Q: How can a nanobody grip a site on the ARID domain of Schizosaccharomyces pombe Lid2 where aromatic helix residues lie beside loops rich in charge and proline? It has to cover the greasy parts while satisfying the polar groups it buries.

The target is: YEKNYDYFKKLKAFHESRGLYFYHPPIIGNRPVDFLRLRNAISKFTNSGSSLNNEILHKVIIYLRLEDTKEVRQVLTRCYDRYIKPFERDSS

The starting nanobody is: QLQLVESGGGLVQAGGSMRLSCAASGSITGYFMGWHRQAPGKQRELVAAIWYEFTYYDDSVKGRFTISRDNTKNTVYLQMNSLKVEDTAVYYCARLDFAGYGPGYWGQGTQVTVSS

Predicted starting complex, target first:
Amino acid sequence: YEKNYDYFKKLKAFHESRGLYFYHPPIIGNRPVDFLRLRNAISKFTNSGSSLNNEILHKVIIYLRLEDTKEVRQVLTRCYDRYIKPFERDSS
Amino acid sequence: QLQLVESGGGLVQAGGSMRLSCAASGSITGYFMGWHRQAPGKQRELVAAIWYEFTYYDDSVKGRFTISRDNTKNTVYLQMNSLKVEDTAVYYCARLDFAGYGPGYWGQGTQVTVSS
């Protein structure tokens, strides 16, 4: 597996070349999201490119040792749909 | 055990500048390091963070505060310029782990007081 730092740099470079700019990982409860850990957790419960349903999202949240709240669900869904899924789809 | 010790706090007039330092007892290379603050009666809030070349700033401090680090000295800095009375708080250095990684390491805090 690639380290989180290397994954973050690839993700950032991919999106910036397409006009989407971000400067740091998203924040949940004053803590940054580990994009690589999130990507790997999702891949344990579903195929790449699939949408996250509520049951799968719950399993991912528990796997990451996060609290299953509306805020966490919203942030993780946005992280996947906006940043991870386009990158994983187009870079394979 | 990692220990974090803040220094550089004190009294400063509004519009002034101050630099905080956070000395770590071990390596900070590759770790997500942050400054939080807590004003009286308020919740502790993340003010700035640094991870490799990447930085985060709360909107209330963007353009006024700069976080930096020196990995050879295991030290993190917070340069605070154009200080406002509302910046008055206890400032804490922390090693921020990513969400879901468990508790981080925290310093004891340093008081920053901005007078009008």

A: In the starting design, binder Trp51, Tyr52, Glu53 and Phe54 of CDR2 gather around Tyr5 on the target helix, while CDR3 follows the target loop from Arg31 to Asp34. Every structure and binding effect here is computed by a predictive model, not measured. Numbering is sequential along each chain and follows no antibody scheme.

Q: What do p.Leu96Gln and p.Gly102Thr do in CDR3?

A: Predicted affinity increases, and this design becomes the incumbent. Gln96, like the leucine, only grazes target Asn30 and Arg31, and Thr102 keeps the backbone hydrogen bond to that arginine. The backbones of binder Phe98 and Tyr101 now bond to it too. The loop may sit better around the arginine, but neither substitution can be credited alone.

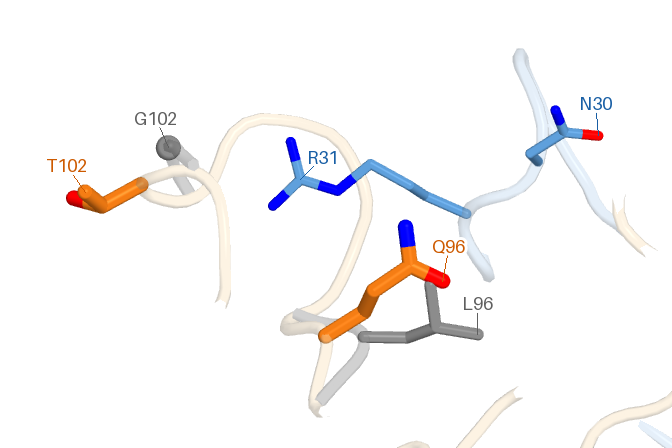
Substitutions p.Leu96Gln and p.Gly102Thr beside target Asn30 and Arg31, with old side chains gray, new ones orange and target residues blue. Each close-up shows one of several predicted models, with close polar atoms joined by dashes; the discussion ignores those that don't recur across predictions.

Q: What about p.Phe32Tyr in CDR1?

A: It is probably inferior by the score, so the incumbent stays. The ring still rests on target Pro32 and now reaches His24. Its hydroxyl gains no hydrogen bond to the target, which might leave the cost of shedding water unpaid.

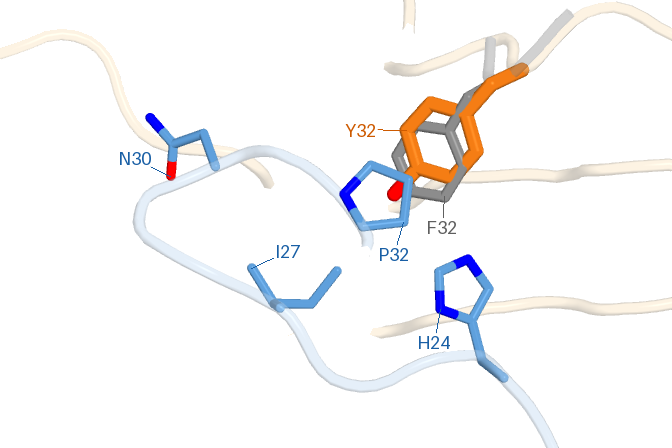
Substitution p.Phe32Tyr with target His24, Ile27, Asn30 and Pro32.

Q: And p.Glu53Gln in CDR2?

A: It is expected to reduce affinity and is dropped. Both side chains lie against target Tyr5 and hydrogen-bond to it, and binder Tyr52 even gains a bond to target Glu2. These contacts do not explain the decline, though losing a negative charge near target Lys9 might.

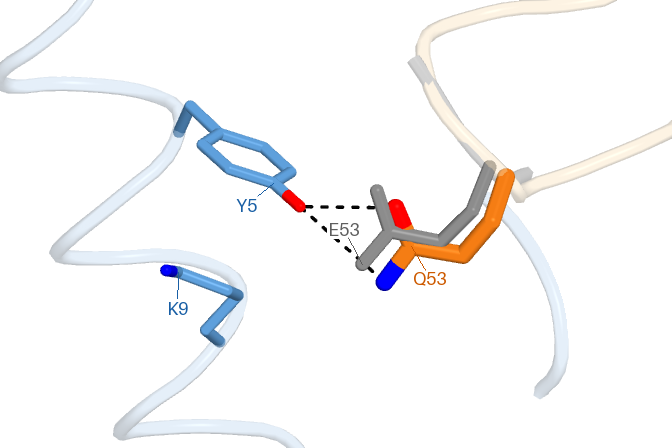
Substitution p.Glu53Gln with target Tyr5 and Lys9.

Q: What happens with p.Tyr101Gly in CDR3?

A: The design is expected to be a stronger binder and takes over as incumbent. Tyrosine leans on target Arg37, hydrogen-bonds to Asp34 and bonds through its backbone to Arg31, whereas glycine only brushes Arg31. Lost contacts cannot explain a gain, but perhaps glycine lets the loop bend with less strain.

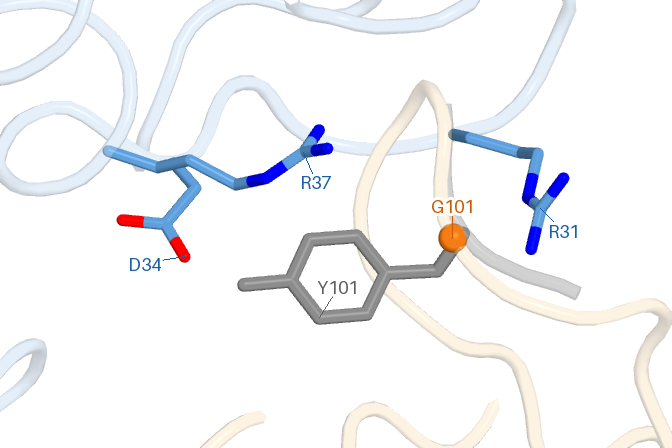
Substitution p.Tyr101Gly with target Arg31, Asp34 and Arg37.

Q: Suppose p.Phe32Tyr comes with p.Phe54Ile in CDR2?

A: This design is more likely to bind, by the model, and both substitutions enter the incumbent. Tyr32 keeps target Pro32 and now both touches and hydrogen-bonds to His24. Ile54 retains target Tyr5 and Phe8 but trades Lys12 and Tyr23 for His24. The backbones of binder Arg44 and Gly100 gain bonds to target Asn30 and Arg65, respectively. The smaller isoleucine may help the hydroxyl find its partner, although position 101 also differs from the earlier Tyr32 design.

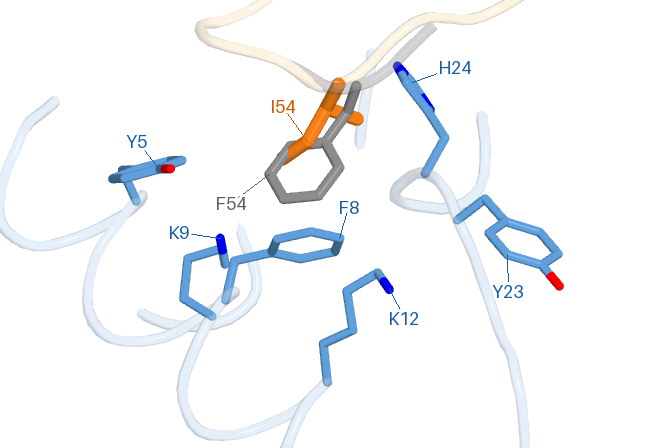
Substitution p.Phe54Ile with target Tyr5, Phe8, Lys12, Tyr23 and His24.

Q: How about p.Tyr32Leu with p.Phe98Asn in CDR3?

A: Predicted affinity decreases sharply, and neither is kept. In the incumbent, Tyr32 holds target His24 and Pro32, while Phe98 covers target Pro32, Val33 and Asp34. The variant has no reliable placement. Aromatic rings stack well on proline, so removing both plausibly weakens the grip on this loop.

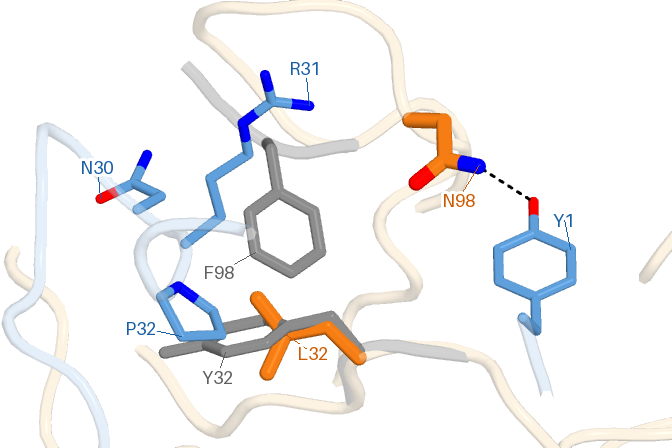
Substitutions p.Phe98Asn and p.Tyr32Leu with target Tyr1, Asn30, Arg31 and Pro32, the old binder overlaid on the new pose.

Q: What of p.Asp97Glu and p.Gly100Trp, both in CDR3?

A: The pair is far inferior by the score and is discarded. The incumbent's Asp97 hydrogen-bonds to target Tyr1, and its Gly100 backbone to target Arg65. The new complex is too uncertain to read. Tryptophan may be too bulky for this turn, but the longer acid could also contribute.

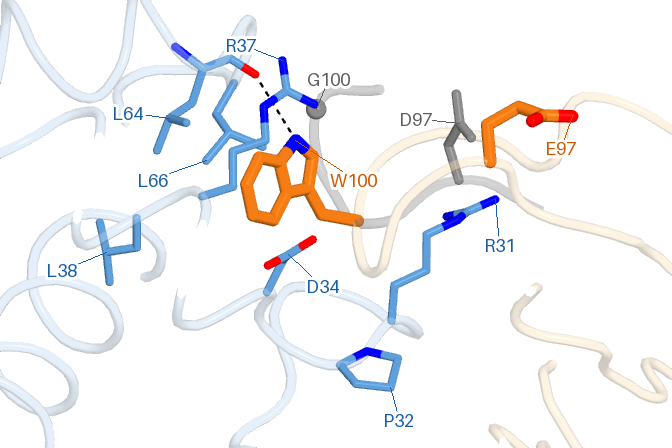
Substitutions p.Gly100Trp and p.Asp97Glu with target Arg31, Asp34, Arg37 and Leu66, the old binder overlaid on the new pose.

Q: And p.Gly30Tyr in CDR1 with p.Tyr52Val in CDR2?

A: The design is expected to be a weaker binder, so the incumbent stands. Where glycine hardly reaches target Tyr1, Tyr30 lies against target Tyr1, Glu2 and Tyr5 and hydrogen-bonds to Glu2. Val52 still meets target Tyr5, though with a smaller side chain. Meanwhile binder Ala99 loses its packing on target Arg31, and binder Gly100 its bond to target Arg65. Gains at one edge apparently fail to offset losses elsewhere.

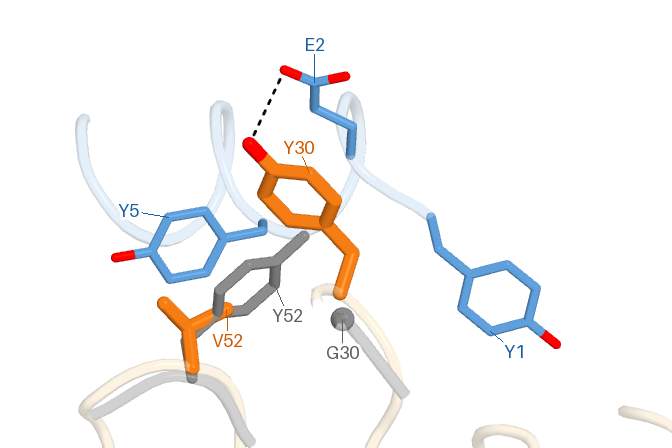
Substitutions p.Gly30Tyr and p.Tyr52Val with target Tyr1, Glu2 and Tyr5.

Q: What follows from p.Glu53Tyr and p.Gln96Trp?

A: The design is much less likely to bind, by the model, and is set aside. In the incumbent, Glu53 bonds to target Tyr5 and forms a salt bridge with Lys9, while Gln96 bonds to the backbone of target Asn30. No dependable arrangement emerges for the variant. Large aromatics may be poor stand-ins for these polar links.

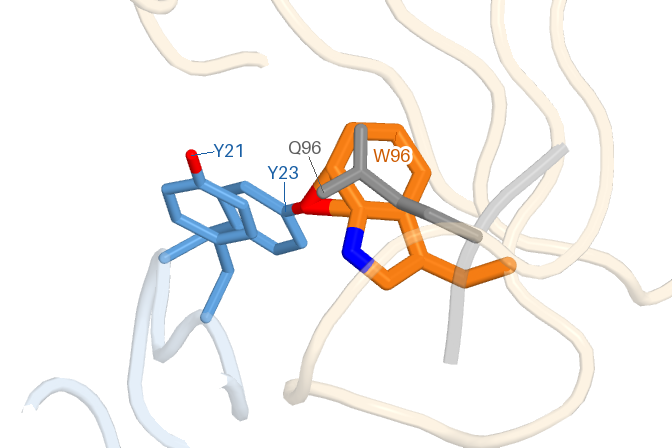
Substitution p.Gln96Trp with target Tyr21 and Tyr23, the old binder overlaid on the new pose.

Q: What about p.Ala99Leu and p.Gly100Tyr in CDR3?

A: They are expected to reduce affinity greatly and are not retained. Leu99 keeps alanine's backbone pairing with target Pro32 and extends to Ile28, Val33 and Leu66. Tyr100 gives up the bond to target Arg65 and settles among target residues including Arg37, Leu38, Leu64 and Leu76. However, binder Gly101 and Thr102 lose backbone bonds to target Arg31. The added bulk may lever CDR3 out of position despite the extra hydrophobic contact.

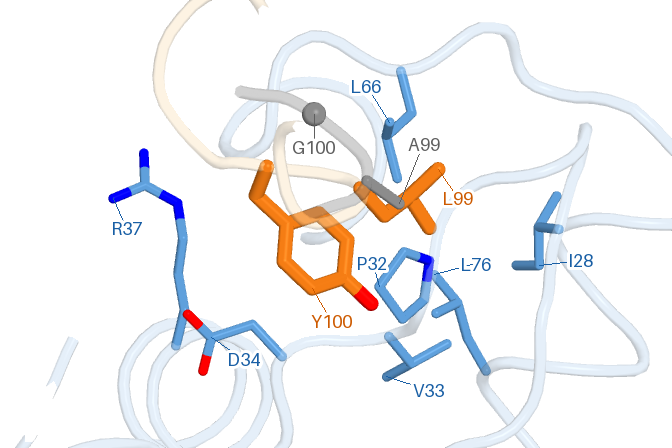
Substitutions p.Gly100Tyr and p.Ala99Leu with target Ile28, Val33, Arg37, Leu66 and Leu76.

Q: And p.Ala99Leu paired with p.Tyr52Val?

A: Predicted affinity decreases steeply, leaving the incumbent in place. The design gives up a ring against target Tyr5 and enlarges the alanine nestled against target Arg31. It cannot be placed with confidence, so disruption of both patches is only an inference.

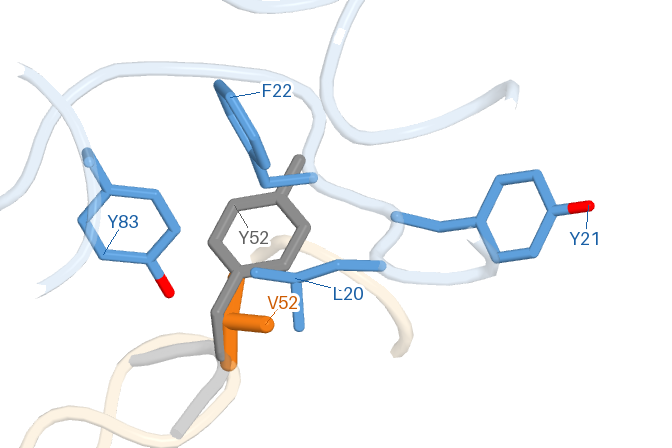
Substitution p.Tyr52Val with target Leu20, Tyr21, Phe22 and Tyr83, the old binder overlaid on the new pose.

Q: How do p.Glu53Arg and p.Phe98Lys fare?

A: The design is expected to be a far weaker binder and is dropped. Its geometry is unresolved. Arginine replaces the acid paired with target Lys9, and lysine replaces the ring over target Pro32, Val33 and Asp34. Charge repulsion and lost nonpolar cover are both plausible causes.

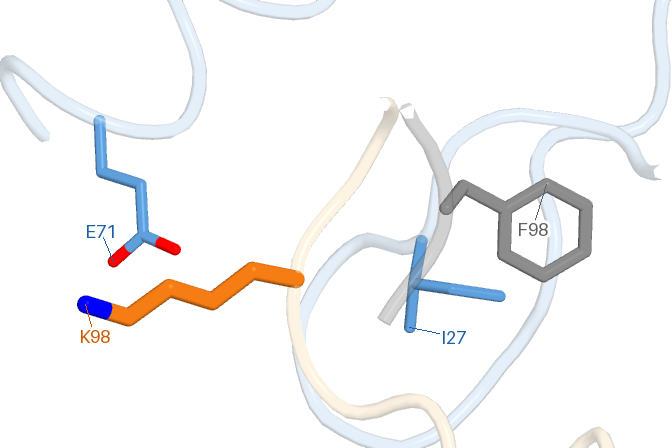
Substitution p.Phe98Lys with target Ile27 and Glu71, the old binder overlaid on the new pose.

Q: What if p.Tyr52Val accompanies p.Gln96Leu, which restores the starting leucine?

A: That design is markedly inferior by the score, and the incumbent holds. No trustworthy contacts are available for it. Leucine's side chain cannot make glutamine's hydrogen bond to the target Asn30 backbone, and valine offers target Tyr5 less surface, so either could matter.

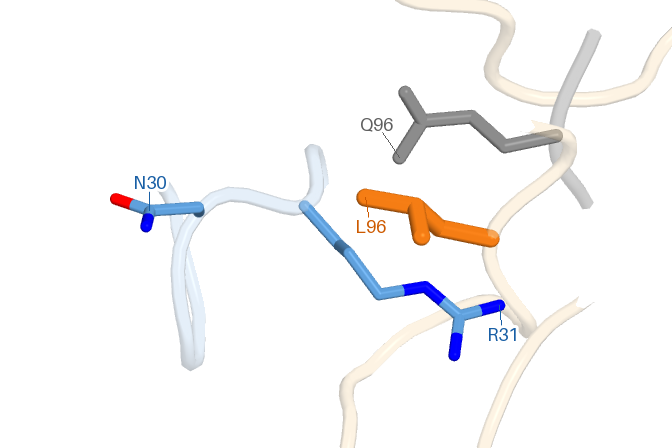
Substitution p.Gln96Leu with target Asn30 and Arg31.

Q: And p.Gly30Tyr alone?

A: Predicted affinity is about unchanged, so glycine stays. Tyr30 merely skims target Tyr1 and Glu2. Binder Trp51 gains contact with target Pro25, while the salt bridge to target Lys9 and backbone bonds from binder Gly100 and Thr102 disappear. The neutral result points to Val52 as the likelier liability when the two are paired, and warns against reading too much into any one modelled bond.

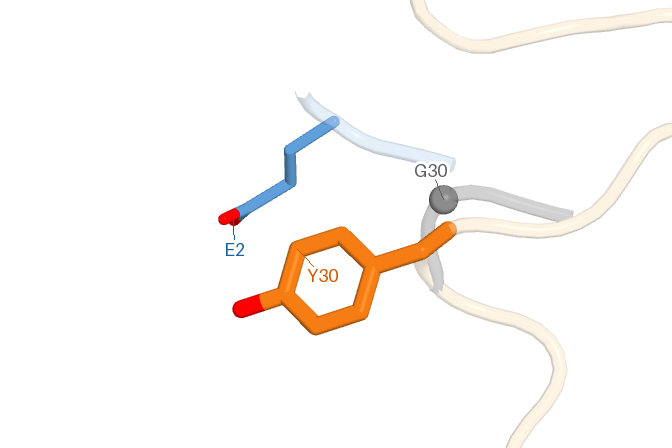
Substitution p.Gly30Tyr with target Glu2.

Q: What do p.Phe98Met and p.Ala99Gln do?

A: The design is far less likely to bind, by the model, and is not adopted. Met98 keeps target Pro32 and Asp34 but lets go of Val33. Gln99 reaches target Ile28, Val33 and Leu66, bonding to the Ile28 backbone, but loses alanine's bond to Arg37. Binder Gly100 and Gly101 lose their backbone bonds, and binder Ile54 leaves target Tyr5. A larger residue at 99 may again shift the nanobody, though methionine's share is unknown.

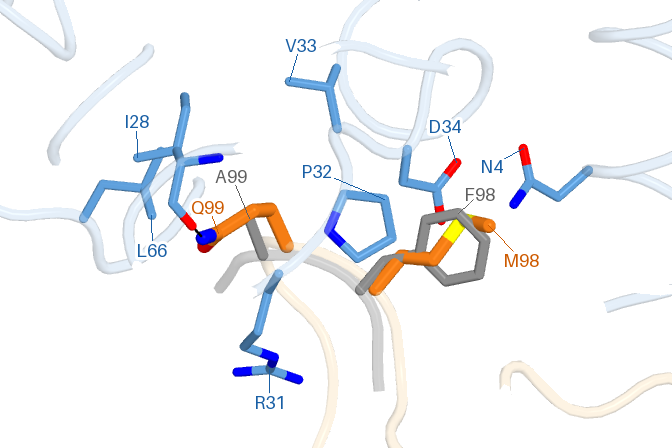
Substitutions p.Ala99Gln and p.Phe98Met with target Ile28, Arg31, Pro32, Val33, Asp34 and Leu66.

Q: Which design is best overall?

A: The incumbent carrying p.Phe32Tyr, p.Phe54Ile, p.Leu96Gln, p.Tyr101Gly and p.Gly102Thr. It is expected to be a far stronger binder than the start, and its interface is confidently modelled.

Its sequence is: QLQLVESGGGLVQAGGSMRLSCAASGSITGYYMGWHRQAPGKQRELVAAIWYEITYYDDSVKGRFTISRDNTKNTVYLQMNSLKVEDTAVYYCARQDFAGGTPGYWGQGTQVTVSS

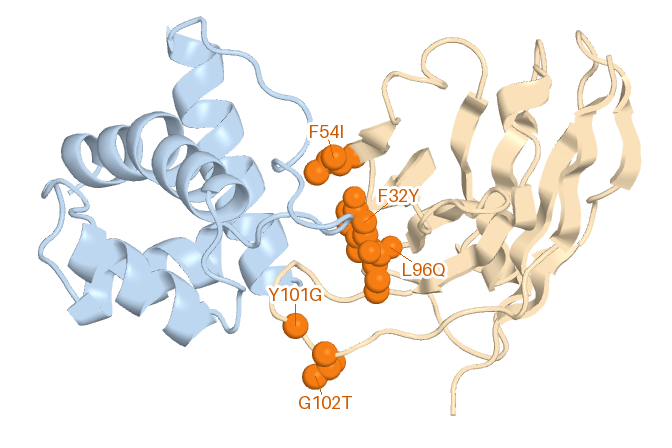
The whole final complex, with the target pale blue, the binder pale orange and side chains that differ from the start as orange spheres.

Q: So what does this target want from a binder?

A: At the helix, the predictions favor hydrophobic cover for target Tyr5 and Phe8, supplied by binder Trp51, Tyr52 and Ile54, with an acid at binder position 53 near target Lys9. Around target Pro32 they favor aromatic rings at binder positions 32 and 98, with Tyr32 bonding to target His24 in the company of binder Ile54.

Along CDR3 they favor a polar Gln96 facing target Asn30, then a compact stretch of Ala99, Gly100, Gly101 and Thr102, whose backbone bonds to target Arg31, Pro32, Arg37 and Arg65. They disfavor removing the charge at binder position 53. On the evidence of paired substitutions, they also disfavor valine at 52, losing the ring at 98, and bulk at 99 or 100, even where that bulk adds contacts.